Mutating a nanobody against an inorganic pyrophosphatase

The target is inorganic pyrophosphatase from Actinomycetes.

Target sequence: MTGTSDRYFAALDELVGTSRVVIDRPAGTAHPRVPQAIYPLDYGYLDGTTGGDGDGIDVFVGVEEGLGVVGVLLTADVAKRDVEVKVLLDCSALEIVAARAFVSEVLEIGGVLVRRSPEREQAG

Starting nanobody, numbered sequentially rather than by an antibody scheme: QVQLQESGGGLVQAGGSLRLSCAASGTISRISVSGWYRQAPGKEREFVAAISYRGFTNYADSVKGRFTISRDNAKNTVYLQMNSLKPEDTAVYYCAVLDLSIRDGLRRLYWGQGTQVTVSS

Predicted structure:
Amino acid sequence: MTGTSDRYFAALDELVGTSRVVIDRPAGTAHPRVPQAIYPLDYGYLDGTTGGDGDGIDVFVGVEEGLGVVGVLLTADVAKRDVEVKVLLDCSALEIVAARAFVSEVLEIGGVLVRRSPEREQAG
Amino acid sequence: QVQLQESGGGLVQAGGSLRLSCAASGTISRISVSGWYRQAPGKEREFVAAISYRGFTNYADSVKGRFTISRDNAKNTVYLQMNSLKPEDTAVYYCAVLDLSIRDGLRRLYWGQGTQVTVSS
């Protein structure tokens, strides 16, 4: 048995694989309430799942098709009084930085990056 | 269009330090990310460190605590301070910029030509 994080990310793989990814904030579009905040990656949710505010689990989608779930951003937003998980799907190492910087520096929400362990092949 | 020029590589003894610089020409988006990759002979190019325009950083585990990435936005330059160098850090180091300002969702990944770092035992 490897680590507890392996089970967590394996569950996220299953949620991603059994859910439709819906992009409702394409890269280059403005945040609906902070117009100077431009999404650096496609952003949306996993349809059929439950995340913060009753919508599906949030996801940032990079351009490395087939890379899969590479990590999560754990966010705590005092103004909204909520905590959320934002999945990092198909994100390169640079895109992971872009997503975290958007949340933490542009939107100024508390965020913690949890990277998936590299070099570990996923069970087929 | 962005052009990248690395400098600061060289030969250094194990335990030593080097500072790499990457100067960018052209316009860099405030949502772009700059970083360093490295490639040793016979190995795949691997991530080293990245920094957002506003200073958020990320490091490969193998360099965390020894390397520091920073930037000077006025000079359009990104730096990699490499301390406690080990022979396994020997590689060609490449500067990279991921430009995320492309309106149609296309991204542009720019690379420098590389600078050699050699760490002798």

All structures and binding outcomes here are predictions from modelled complexes, not measurements.

Q: What's the likely effect of Val33Phe, in the binder's CDR1?

A: A large predicted loss in binding. Val33 sits against Leu94, Val97 and Ala98, a hydrophobic patch on a target helix. With phenylalanine there, the binder can no longer be placed reliably on the target. The ring is probably too big for a space that valine fits. The starting design remains the reference, the best design so far and the one each mutant is built on.

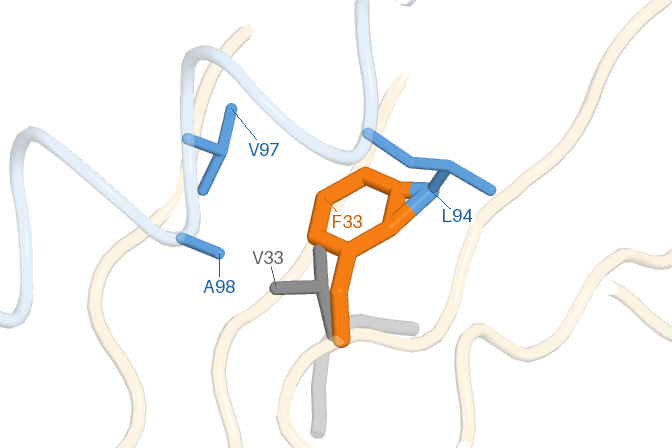
Val33Phe, with the old side chain in gray, the new one in orange and target residues Leu94, Val97 and Ala98 in blue. Each close-up shows one of several predicted models, with close polar atoms joined by dashes; the description keeps to bonds found in a majority of the models.

Q: Would the CDR3 mutant Arg107Leu be preferred over the reference?

A: No, the reference is predicted to bind far better. Arg107 rests against Val63 in a target loop, and the mutant has no convincing docked position. Leucine would normally suit a valine neighbour, so that contact alone doesn't explain the loss.

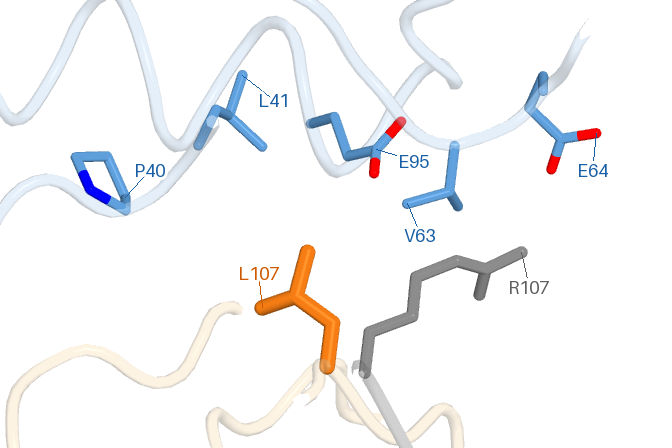
Arg107Leu, overlaid on the reference pose, with target residues Pro40, Leu41, Val63, Glu64 and Glu95.

Q: Does Leu98Tyr, in CDR3, improve binding, or is it a liability?

A: It's a predicted liability. The binder's Leu98 lies against Leu94 and Glu95 on the target helix, and tyrosine leaves the binding mode uncertain. Its longer, rigid side chain may be hard to accommodate so close to the helix.

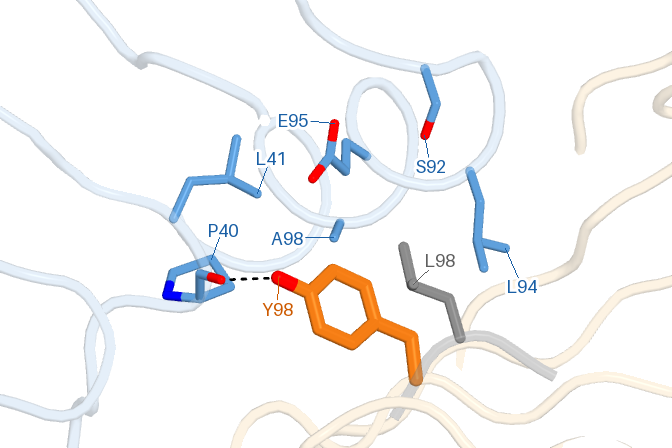
Leu98Tyr with nearby target residues, including Leu94, Glu95 and Ala98.

Q: Is a mutant combining Ser52Asn in CDR2 with Arg107Phe in CDR3 likely to gain or lose affinity?

A: It's expected to lose a great deal. In the reference, Ser52 hydrogen-bonds to the target's Glu105 and Arg107 touches its Val63. The double mutant gives no trustworthy pose. Asparagine may disturb the hydrogen bond, or removing the arginine may again be costly, but the effects can't be separated.

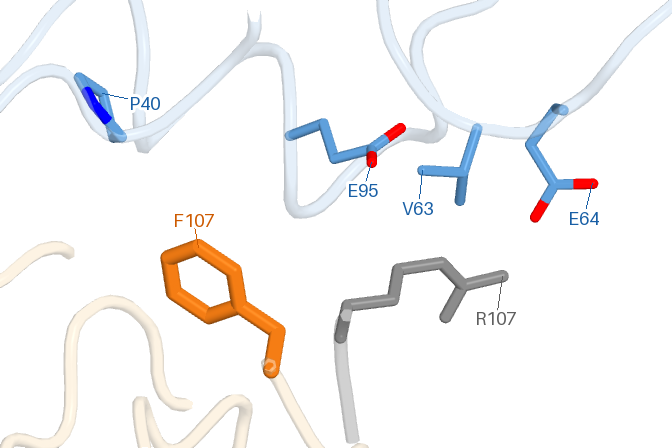
Arg107Phe, overlaid on the reference pose, with target residues Pro40, Val63, Glu64 and Glu95.

Q: What's the likely effect of Gly105Pro, in CDR3?

A: No real change in predicted binding. The binder's Gly105 only grazes the target's Ala27, and proline makes no lasting contact. Arg107 also comes away from the target's Val63 at no apparent cost, which suggests that the Arg107 mutants suffer for some other reason. The reference stays.

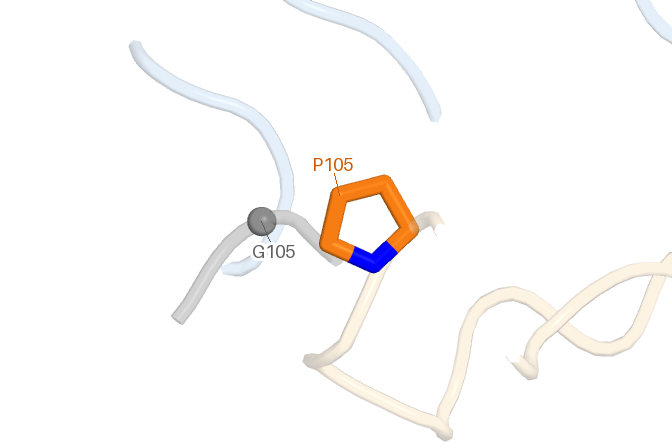
Gly105Pro, with the old binder overlaid on the new pose and no target residue near enough to draw.

Q: Would Ile31Met, in CDR1, be preferred over the reference?

A: No, neither is predicted to bind better. Ile31 just brushes the target's Ile38, while methionine lies against its Val106. The new hydrophobic contact brings no evident benefit, and the mutation isn't kept.

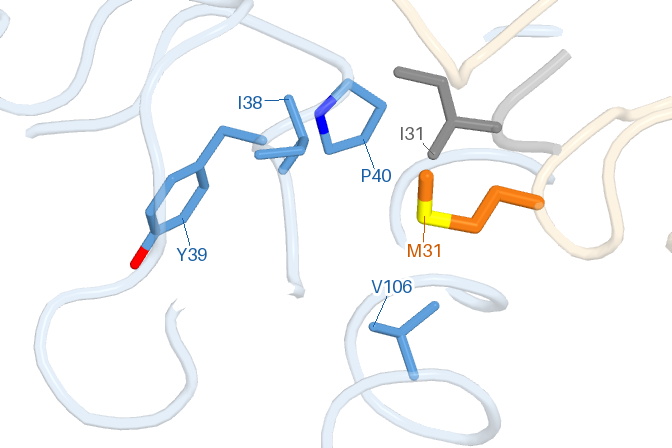
Ile31Met with target residues Ile38, Tyr39, Pro40 and Val106.

Q: Does Gly105Ala, in CDR3, help binding or hinder it?

A: Neither; it's modelled as neutral. Alanine gives up glycine's faint touch on the target's Ala27, and contacts change along the loop. The binder's Leu100 meets the target's Ala98, while its Arg103 and Arg108 hydrogen-bond to the target backbone at Gly28 and Pro40, respectively. Arg107 loses its contact with Val63. Together these changes bring no net advantage, so glycine stays in the reference.

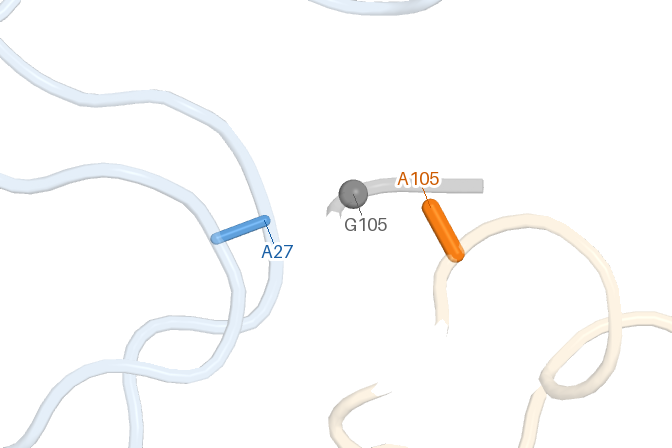
Gly105Ala with target residue Ala27.

Q: Is the CDR3 mutant Gly105Arg likely to gain or lose affinity?

A: It's predicted to gain affinity. Where glycine hardly reaches the target, arginine forms a salt bridge with Asp42, hydrogen-bonds to the backbone of Gly62 and lies against Val63. The binder shifts, and its Arg107 leaves Val63. Since proline and alanine make no difference, the gain plausibly comes from arginine's reach and its charged, hydrogen-bonding tip. This mutant becomes the reference.

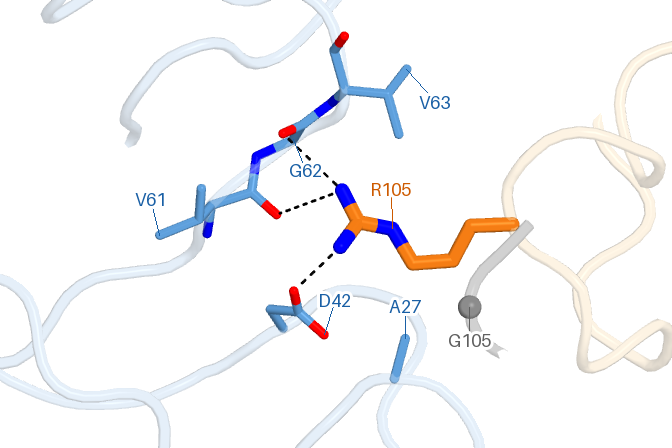
Gly105Arg with target residues Ala27, Asp42, Val61, Gly62 and Val63.

Q: What's the likely effect of Phe56His in CDR2 together with Arg105Met in CDR3?

A: A loss in predicted binding. Phe56 covers the target's Arg100, Ala101, Ser104 and Glu105, whereas histidine engages only Glu105, by packing and a hydrogen bond. Methionine keeps none of Arg105's contacts with Asp42, Gly62 and Val63, and the pose moves. Either mutation could be responsible, and neither is kept.

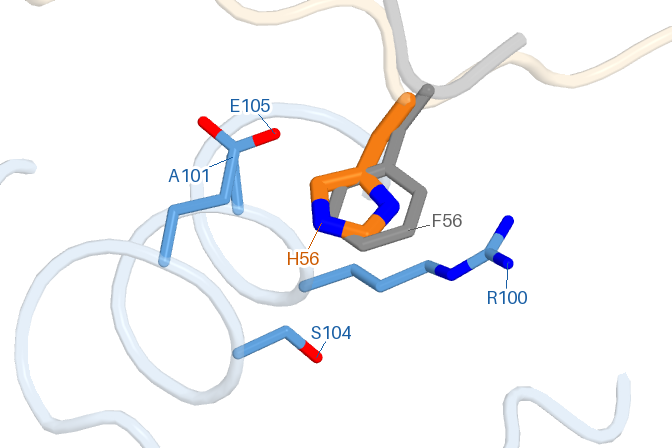
Phe56His with target residues Arg100, Ala101, Ser104 and Glu105.

Q: Would Arg108Lys, in CDR3, be preferred over the reference?

A: No, the reference is expected to bind better. Its Arg108 hydrogen-bonds to the backbone of the target's Pro40, while lysine finds no stable partner. The binder also shifts, and Arg105 loses its packing against the target's Val63. Positive charge alone seems insufficient here, perhaps because the backbone bond needs arginine's longer reach and broad guanidinium group.

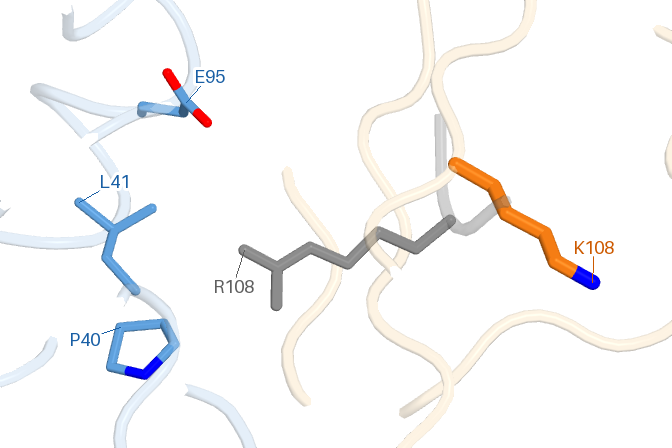
Arg108Lys with target residues Pro40, Leu41 and Glu95.

Q: Does Arg105Tyr, in CDR3, improve binding, or is it a liability?

A: It's computed to be a liability. Tyrosine still leans on the target's Val63, but the salt bridge to Asp42 and the hydrogen bond to Gly62 are gone. This points to the polar contacts as the main source of arginine's advantage, and Arg105 stays.

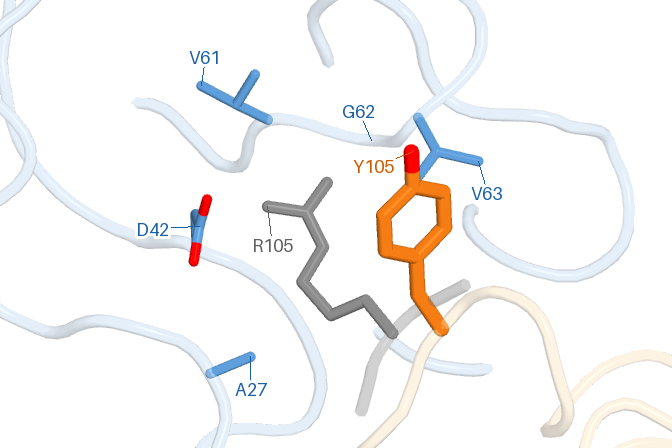
Arg105Tyr with target residues Ala27, Asp42, Val61, Gly62 and Val63.

Q: Is the CDR2 mutant Phe56Lys likely to gain or lose affinity?

A: It's predicted to lose affinity. Lysine still touches the target's Arg100 but gives up the ring's contacts with Ala101, Ser104 and Glu105. Its positive charge ends up beside that of Arg100 instead of pairing with Glu105. Repulsion and reduced packing probably both contribute, and the reference is unchanged.

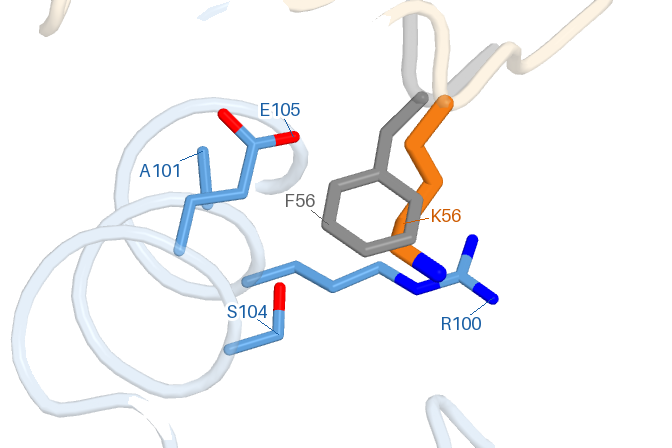
Phe56Lys with target residues Arg100, Ala101, Ser104 and Glu105.

Q: What's the likely effect of Asn58Asp, in CDR2?

A: A gain in predicted binding. Asn58 rests against the target's Val97. Aspartate, nearly identical in shape, keeps that contact and adds salt bridges to the target's Arg100 and Arg115. It appears to complement this positive patch without needing extra room. The new reference carries Asn58Asp along with Gly105Arg.

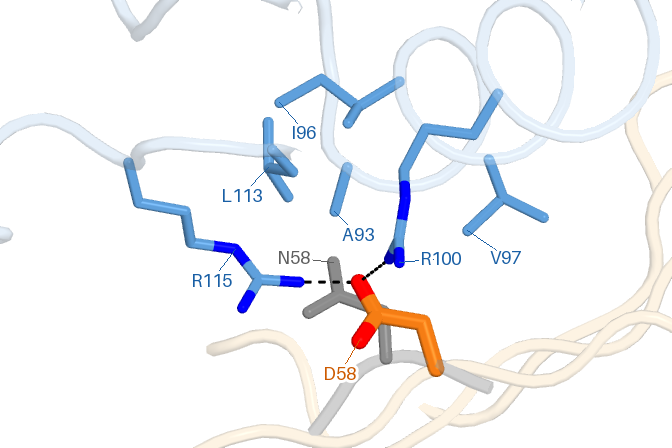
Asn58Asp with nearby target residues, including Val97, Arg100 and Arg115.

Q: Would Ala50Lys, in CDR2, be preferred over the reference?

A: No, the reference is predicted to bind far better. Ala50 sets its methyl group against the target's Val97, and with lysine no dependable binding pose emerges. A long, charged side chain probably finds too little room, or too little water, against this hydrophobic stretch of helix.

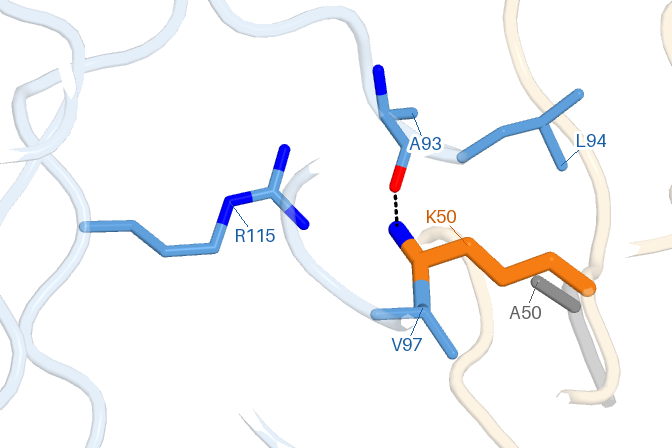
Ala50Lys with target residues Ala93, Leu94, Val97 and Arg115.

Q: Does Leu100Phe, in CDR3, help binding or hinder it?

A: Neither; the prediction is neutral. The binder's Leu100 contacts the target's Pro40, while phenylalanine lies against Ala27 and Gly28 instead. This looks like an even trade of packing surfaces, and leucine stays.

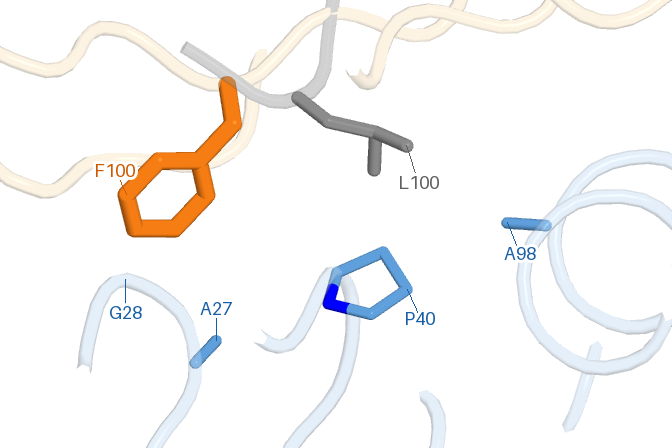
Leu100Phe with target residues Ala27, Gly28, Pro40 and Ala98.

Q: Is a mutant combining Phe56Leu in CDR2 with Arg103Gly in CDR3 likely to gain or lose affinity?

A: It's expected to gain affinity. In the reference, Phe56 touches the target's Arg100, Ala101 and Glu105. Leucine stays against Arg100, and a backbone hydrogen bond now links it to Glu105. Binder position 103 has no persistent target contact as either arginine or glycine.

Elsewhere, the binder's Arg105 and Leu106 gain packing against the target's Ala27 and Val63, respectively, while Asp58 loses its Val97 contact and its salt bridge to Arg100. Leucine may fit the helix better, or glycine may let CDR3 settle, but neither is tested alone, so the credit can't be assigned. Both join the reference.

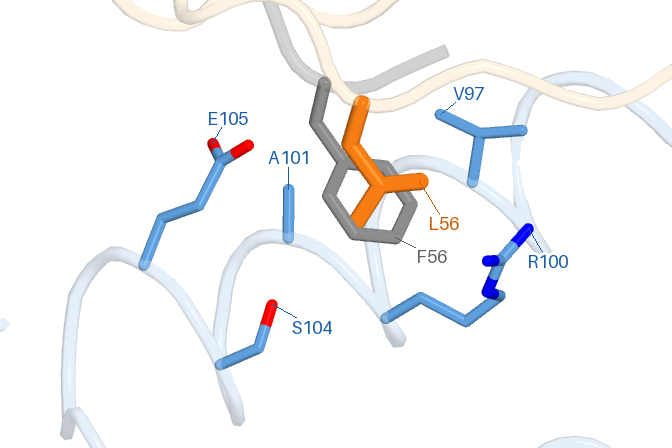
Phe56Leu with target residues Val97, Arg100, Ala101, Ser104 and Glu105.

Q: What's the likely effect of Ile31Leu, in CDR1?

A: Predicted binding stays about the same. Ile31 has no consistent target contact in this reference, and leucine reaches the target's Ile38. As with methionine, extra packing from this position seems to count for little, and the mutation isn't kept.

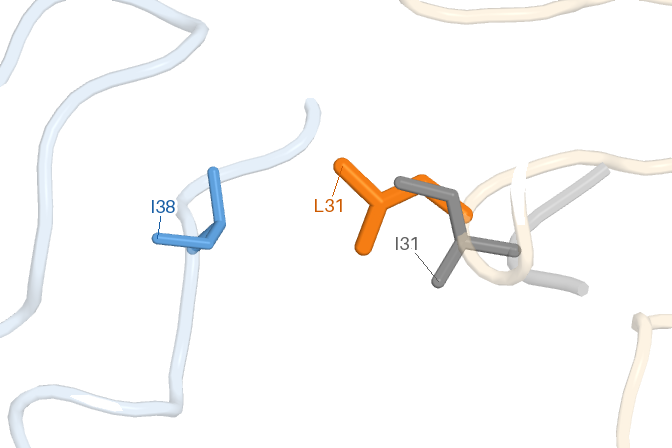
Ile31Leu with target residue Ile38.

The best design overall carries Phe56Leu, Asn58Asp, Arg103Gly and Gly105Arg. It is predicted to bind far better than the starting nanobody, and its interface is modelled with confidence.

Final sequence: QVQLQESGGGLVQAGGSLRLSCAASGTISRISVSGWYRQAPGKEREFVAAISYRGLTDYADSVKGRFTISRDNAKNTVYLQMNSLKPEDTAVYYCAVLDLSIGDRLRRLYWGQGTQVTVSS

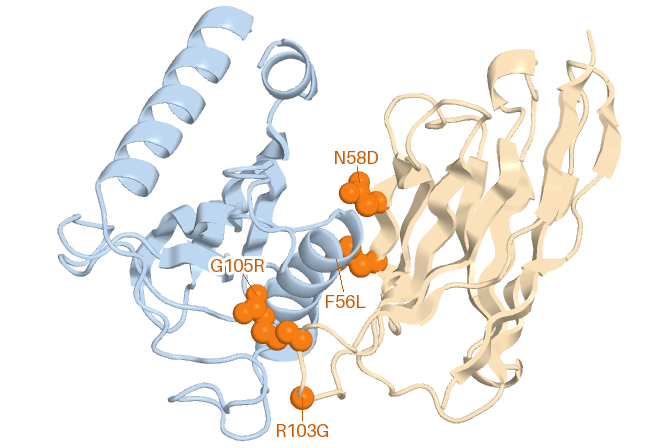
The whole final complex, with the target in pale blue, the binder in pale orange and the side chains that differ from the start as orange spheres.

Against the target helix around Leu94 and Val97, the predictions favor keeping the existing hydrophobic fit. The binder's Val33 and Leu98 pack here, supported by framework residues Tyr37 and Phe47. Compact aliphatic side chains look preferable to aromatic rings at 33 and 98, and a small alanine is strongly preferred to lysine at 50.

Near the target's Arg100 and Arg115, they favor negative charge. The binder's Asp58 and Asp61 both pair with Arg115 in the final model. Position 56 suits a hydrophobic side chain, with leucine doing best in the company of Gly103, and lysine is one to avoid there. Close by, Ser52 and Arg54 supply hydrogen bonds to the target's Glu105.

At the target's loops, they favor arginine at binder position 105, reaching Asp42 and the Gly62 backbone, and at 108, reaching the Pro40 backbone. Neither tyrosine's packing at 105 nor lysine's charge at 108 is an adequate substitute. Arg107 is also best retained, although its contacts don't show why. The hydrophobic swaps tried at binder positions 31 and 100 are tolerated but bring no predicted gain, so a new contact is not in itself a sign of a better binder.